Q: What surface does this minibinder cover on the putative host cell surface-exposed lipoprotein Ltp-like HTH region domain-containing protein from Mycobacteriaceae?

Target: MSPASQQNAVRKAQEYLAISAFSRSGLIGQLEYEGFSTADATFAVDSITVDWNEQAVEKAQEYLSISAFSPQGLVEQLEYEGFTPSQAAYGVSIAYQ

Starting binder: DDKRAFFRIQGVLLRLLELFRELAEGPPSTETKAELLVDIEDLFDEADEAISAIENDDDREVKKELVKKLREKVREILEEFEEEEED

Here is the predicted structure of the unmutated complex.
């Protein structure tokens, strides 16, 4: 768990946020998939200022651009991606406006 | 297990966008272009493999459509370079 490993985890997290929206737990999981330890991944994600409600909105819009979802189906999909129930409901409510 | 496939697909997306960013900095040399095309095809093959591992039918179809759209985007970018070379 070197300082360089933590810095690389932060950089990688920022790279992923630039290409897609993530839940907090989903971004941590993505970094773990890349080979970062849970500690480094958690540190990196929590050190970045992220609006997780806005991430849920962006993810909902991404899914709607690709396929048709019912509002409840989209809420369930966002929860599967790791958003909290309140974040998922918020994201869907905004994306359907 | 389906979540691992999703992580793999998102990693492929990141690597594809890194290659697109490199292409956007200017027309590559012929050798660099050929290397990028091989890398892009390898990335799409990896995405297809990850999609085939998704057990949920609806989730698999959503990811298939995403990759299809990305393939179309790659073709549009490559066609743009071909038009510039013809001038």
């Amino acid at each position: 768990m070197s300082p360089a490993s933590q810095q690389n985890a932060v950089r990688k997290a920022q790279e992923y946020l630039a290409i897609s929206a993530f839940s907090r737990s989903g971004l941590i999981g993505q970094l773990e998939y890349e080979g970062f330890s849970t500690a480094d991944a958690t540190f990196a994600v929590d050190s970045i200022t992220v609006d997780w409600n806005e991430q849920a909105v962006e993810k909902a819009q991404e899914y709607l651009s690709i396929s048709a979802f019912s509002p409840q189906g989209l809420v369930e999909q966002l929860e599967y991606e790791g958003f909290t129930p309140s974040q998922a409901a918020y994201g869907v409510s905004i994306a359907y406006q | 297990d389906d979540k691992r496939a999703f992580f793999r697909i998102q990693g492929v997306l990141l690597r594809l966008l890194e290659l697109f960013r490199e292409l956007a900095e200017g027309p590559p040399s012929t050798e660099t272009k050929a290397e990028l095309l091989v890398d892009i095809e390898d990335l799409f093959d990896e995405a297809d493999e990850a999609i085939s591992a998704i057990e949920n039918d609806d989730d698999r179809e959503v990811k298939k459509e995403l990759v299809k759209k990305l393939r179309e985007k790659v073709r549009e970018i490559l066609e743009e370079f071909e038009e510039e070379e013809e001038d």

A: A mostly helical face, rich in tyrosines and glutamates. Binder helix 1 runs past target I19, F22, Q30, Y33 and Y80, while helix 3 meets target Y63, I66 and F69. All structures and binding effects here come from computation, not measurement.

Q: The first variant changes binder F to Y at position 7. F7 rests against target G29, Q30 and Y33, with a backbone hydrogen bond to Q30. What happens?

A: It scores level with the start, which remains the running best. Tyrosine keeps the same contacts, and its hydroxyl finds no partner.

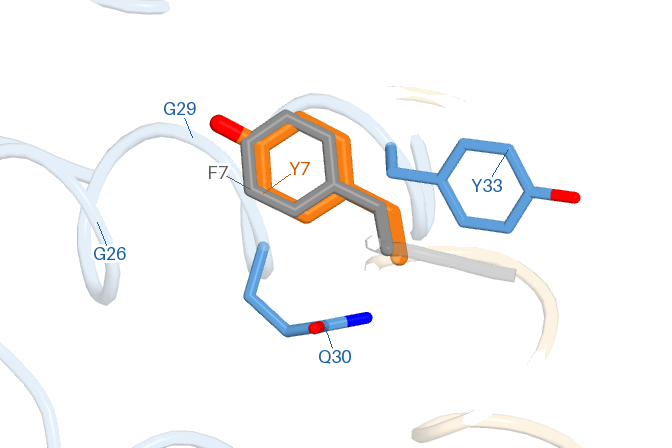
F to Y at position 7 beside target G29, Q30 and Y33, with the old side chain gray, the new orange and target residues blue. Each close-up shows one of several predicted models, with close polar atoms joined by dashes; the text follows the consensus of the predictions, so the two can differ.

Q: What about R to L at position 4, where helix 1 leans on target Y33?

A: Predicted binding is essentially unchanged. Leucine lets go of Y33 and the binder shifts, gaining and losing contacts in what may be an even trade.

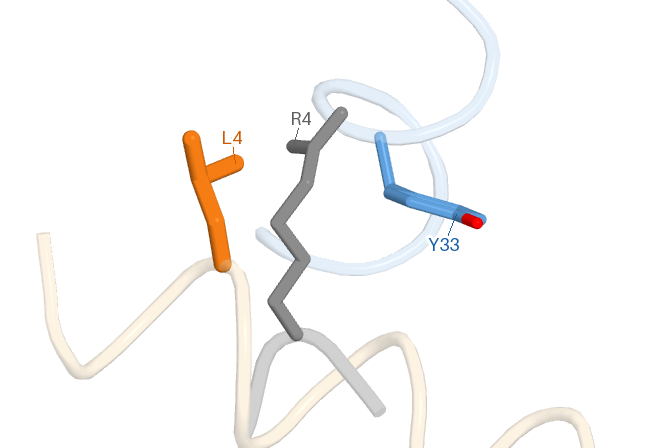
R to L at position 4, with target Y33.

Q: And R to F at position 4, facing that same tyrosine?

A: The modelled interface holds steady. Phenylalanine keeps the Y33 contact, with a similar shift. Neither replacement is kept.

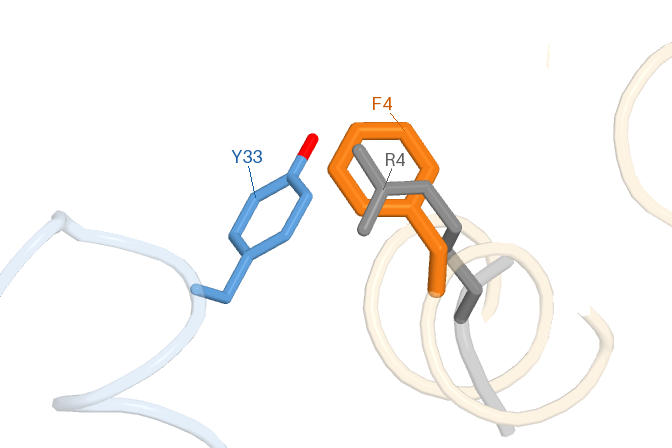
R to F at position 4, with target Y33.

Q: Binder L17 touches target I19. What does L to K at position 17 do?

A: It is predicted to boost binding and becomes the running best. Lysine still lies against I19, and adds a hydrogen bond to target S20 and a salt bridge with target E62. Its long chain probably stands in for leucine while the charged tip reaches polar partners.

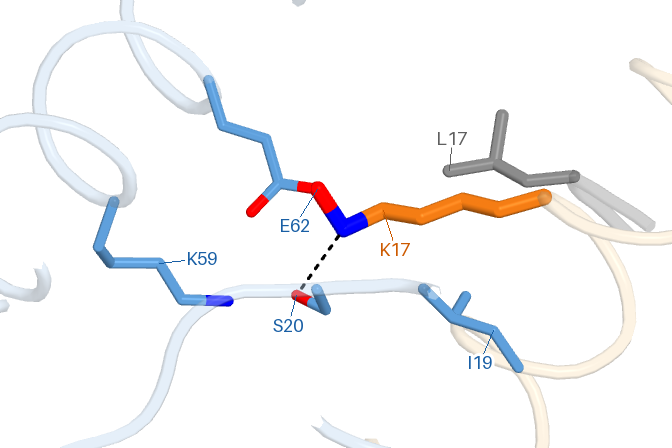
L to K at position 17, with target I19, S20 and E62.

Q: Next come Q to Y at position 10 and K to R at position 63. Q10 touches target F22 and hydrogen-bonds to Q30; K63, on helix 3, has no stable partner.

A: The pair scores about even and is dropped. Y10 meets target Y16, S20, F22 and K59 but loses Q30. R63 bonds to target Y63 and E81, yet nears the positive K59. Gains and costs may cancel.

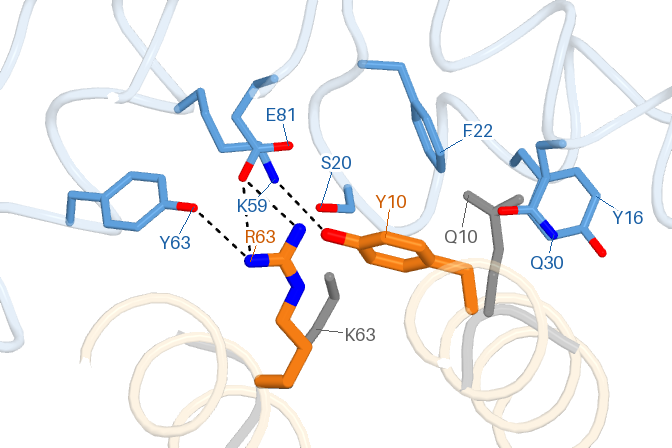
Q to Y at position 10 and K to R at position 63, with target F22, Q30, K59, Y63 and E81.

Q: How about R to V at position 4 with R to W at position 21? R4 lies on target Y33, and R21 grazes target A18 and I19.

A: The computed effect is neutral, so neither stays. Valine only brushes Y33 and tryptophan finds no lasting contact, suggesting both positions are peripheral.

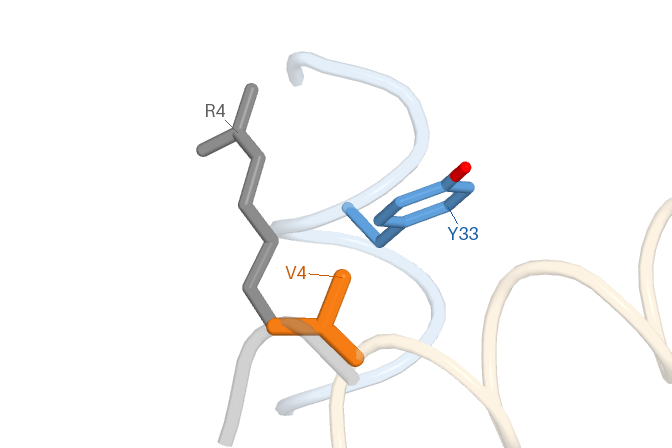
R to V at position 4, with target Y33.

Q: What follows from F to K at position 7, the ring against target G29, Q30 and Y33?

A: The modelled interface deteriorates sharply, and the binder cannot be placed reliably. A flexible, charged chain probably cannot cover the flat patch that glycine leaves open.

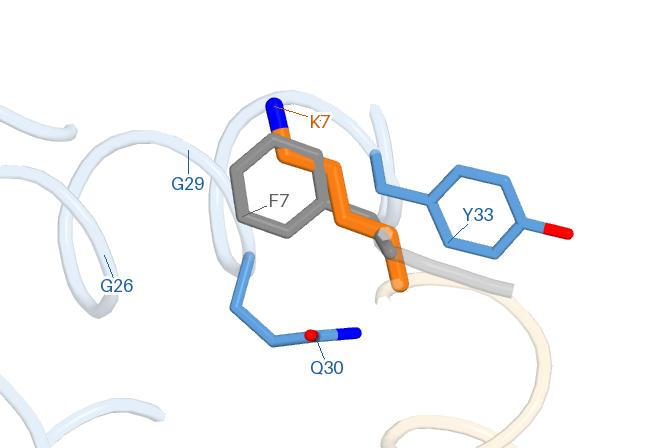
F to K at position 7, with target G29, Q30 and Y33.

Q: Consider R to F at position 21 with V to E at position 62. R21 skims target A18 and I19, while binder V62 currently holds no consistent contact.

A: This variant scores below the running best, and its placement is uncertain. A charge near target F69, which valine touched at the start, could be costly, but the mutations are not separated.

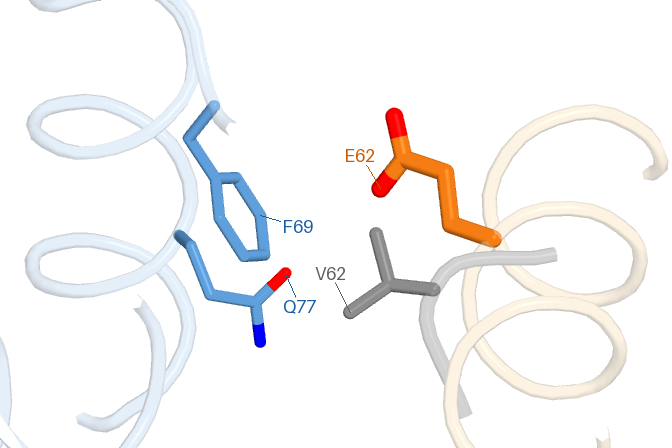
V to E at position 62, with target F69 and Q77.

Q: And F to A at position 7, again at target G29, Q30 and Y33?

A: That is computed to be strongly unfavorable, with no dependable binding arrangement. Alanine is uncharged, so losing the ring itself seems to matter.

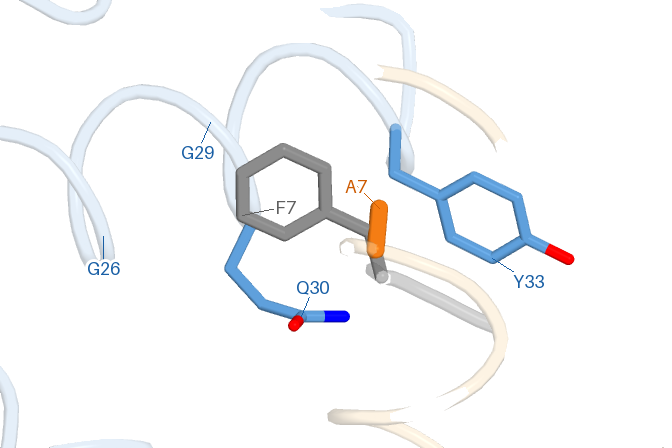
F to A at position 7, with target G29, Q30 and Y33.

Q: Suppose F to R at position 7 accompanies Q to F at position 10, changing the binder residues on either side of target Q30?

A: Together they are predicted to diminish binding, and the pose is unresolved. Removing the ring at 7 is the likely cause, though position 10 may contribute.

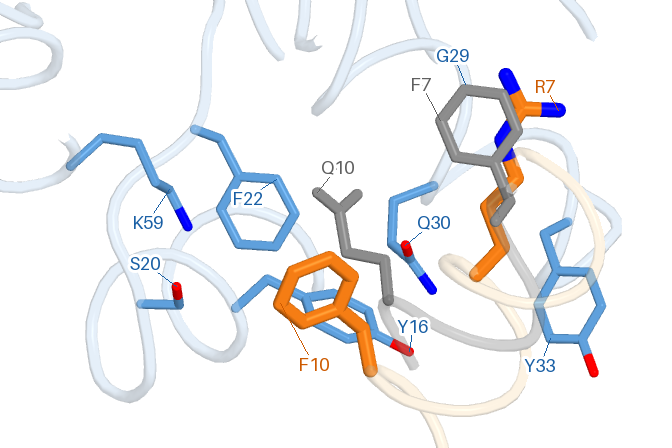
F to R at position 7 and Q to F at position 10, with target F22, G29, Q30 and Y33.

Q: What does F to Y at position 7 do with K17 present? F7 still covers target G29, Q30 and Y33.

A: The modelled interface improves, making this the running best. Tyrosine keeps those contacts and reaches target G26, while binder K63 pairs with target E81. The extra reach may help, though the contacts do not establish why the outcome differs from before.

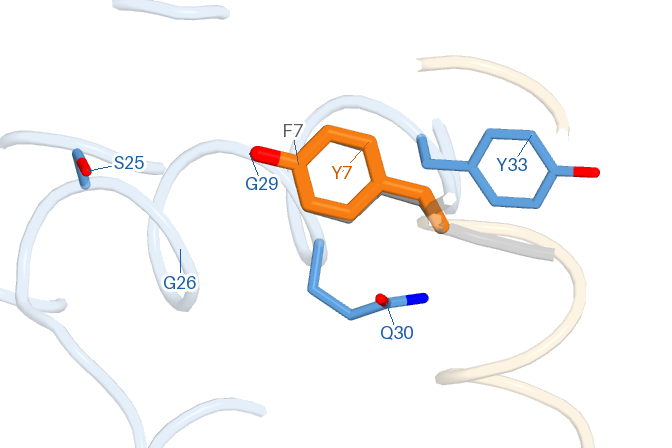
F to Y at position 7, with target G26, G29, Q30 and Y33.

Q: Now take R to L at position 4 and L to N at position 14. R4 hardly reaches target Y33; L14 nestles among target Y16, I19, F22 and Q30.

A: The combination is computed to be unfavorable. N14 retains only Y16, and binder Q10 loses its hydrogen bond to Q30. Since leucine at 4 was neutral earlier, the polar residue in a largely hydrophobic site is the likelier cause.

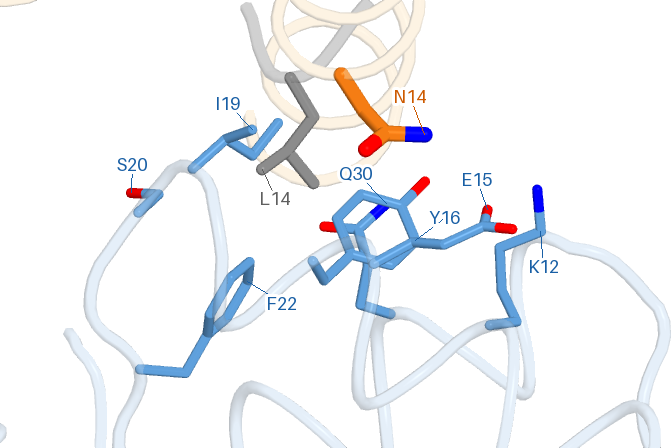
L to N at position 14, with target Y16, I19, F22 and Q30.

Q: What about F to Y at position 6 with R to W at position 21? F6 contacts target Y80 and E81, and R21 lightly touches target A18 and I19.

A: Predicted binding hardly moves, and the pair is set aside. Y6 hydrogen-bonds to E81 but leaves Y80, W21 has no partner, and binder Q10 loses its contacts, perhaps offsetting the new bond.

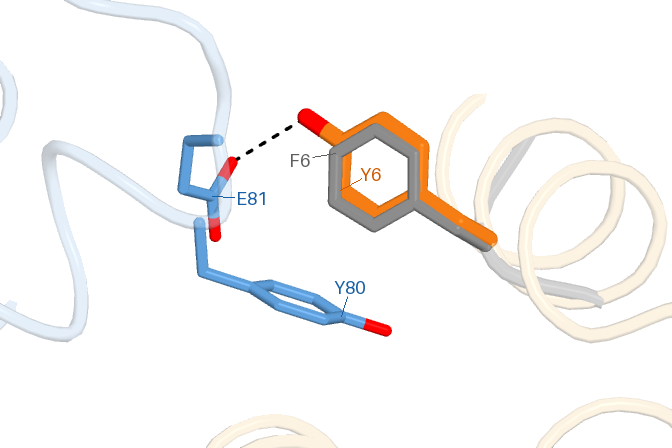
F to Y at position 6, with target Y80 and E81.

Q: Then Q to N at position 10 with D to F at position 59? Q10 meets target F22 and Q30. D59, on helix 3, hydrogen-bonds to target Q77 and lies against Y80, near the negative E81.

A: This scores far above the running best and replaces it. N10 preserves the F22 contact and Q30 hydrogen bond. F59 settles against Q77 and Y80, and binder D2 and K3 also engage Y80. Exchanging charge repulsion for aromatic packing plausibly helps, but neither mutation appears alone.

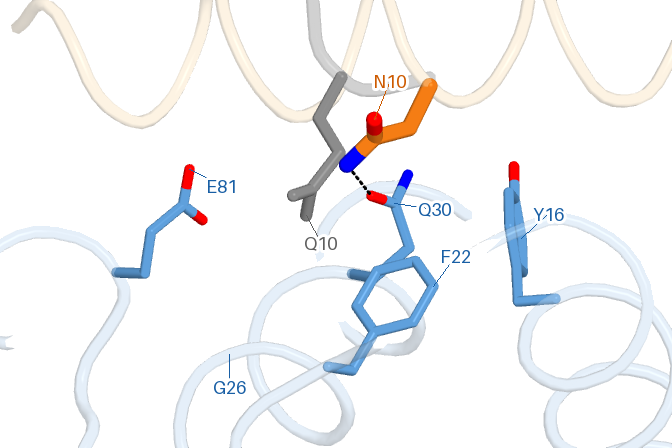
Q to N at position 10, with target F22 and Q30.

Q: Binder L66 sits against target I66. What of L to K at position 66?

A: It is predicted to diminish binding. Lysine keeps I66 and forms a salt bridge with target E62, but approaches target K59, and binder K69 leaves I66. Repulsion and poorer packing may outweigh the bridge.

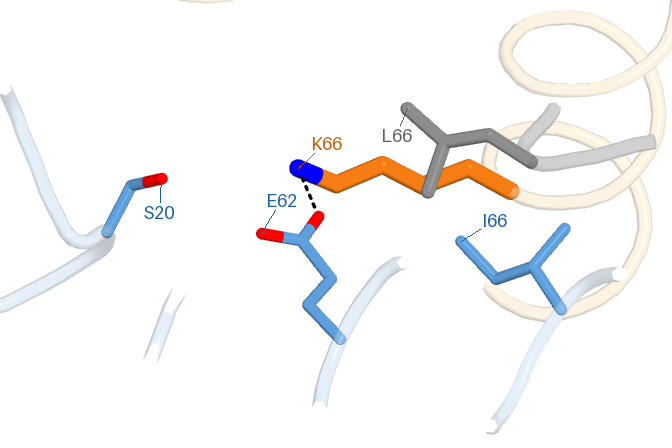
L to K at position 66, with target E62 and I66.

Q: And R to K at position 21 with K to Y at position 69? R21 now has no steady partner, while K69 touches target I66.

A: The modelled interface deteriorates. Neither new residue holds a contact, so losing the packing on I66 is a plausible, unisolated cause.

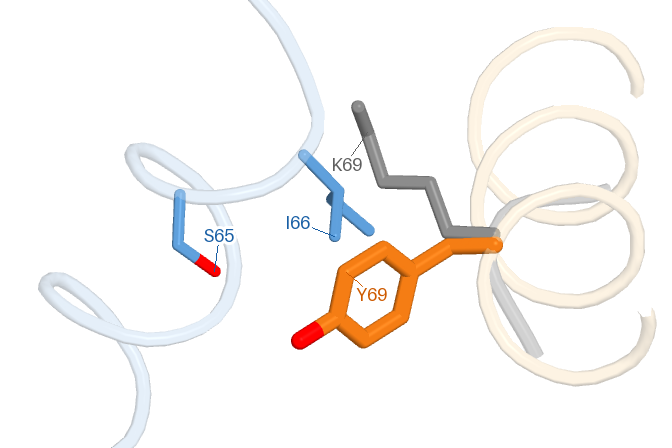
K to Y at position 69, with target S65 and I66.

Q: Which design comes out best overall?

A: The one carrying Y7, N10, K17 and F59. It scores far above the start, with a confidently predicted interface.

Final binder: DDKRAFYRINGVLLRLKELFRELAEGPPSTETKAELLVDIEDLFDEADEAISAIENDDFREVKKELVKKLREKVREILEEFEEEEED

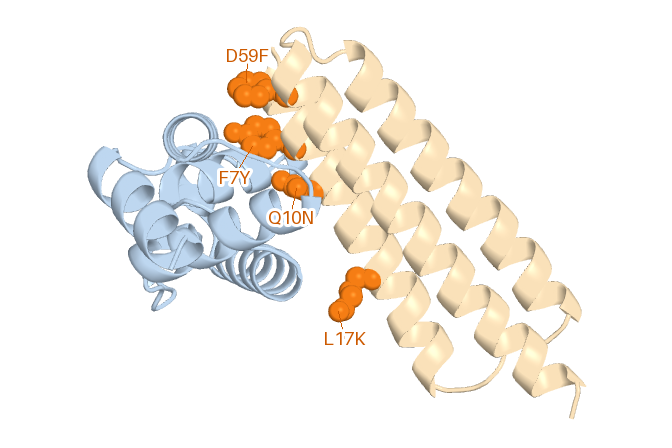
The final complex, with the target pale blue, the binder pale orange and side chains that differ from the start as orange spheres.

Q: What does this target want from a binder?

A: The predictions favor an aromatic ring at binder position 7 over target G29, Q30 and Y33, and leucines at 14 and 66 against target I19 and I66. They favor an amide at 10 bonding to target Q30, together with phenylalanine at 59 on target Y80. Lysine suits 17, although its salt bridge is absent from the final model. Binder F6, V62 and K69 complete the packing, while position 4 seems tolerant. Avoid small or charged residues at 7 and lysine at 66, and, less certainly, a polar residue at 14, glutamate at 62 or tyrosine at 69.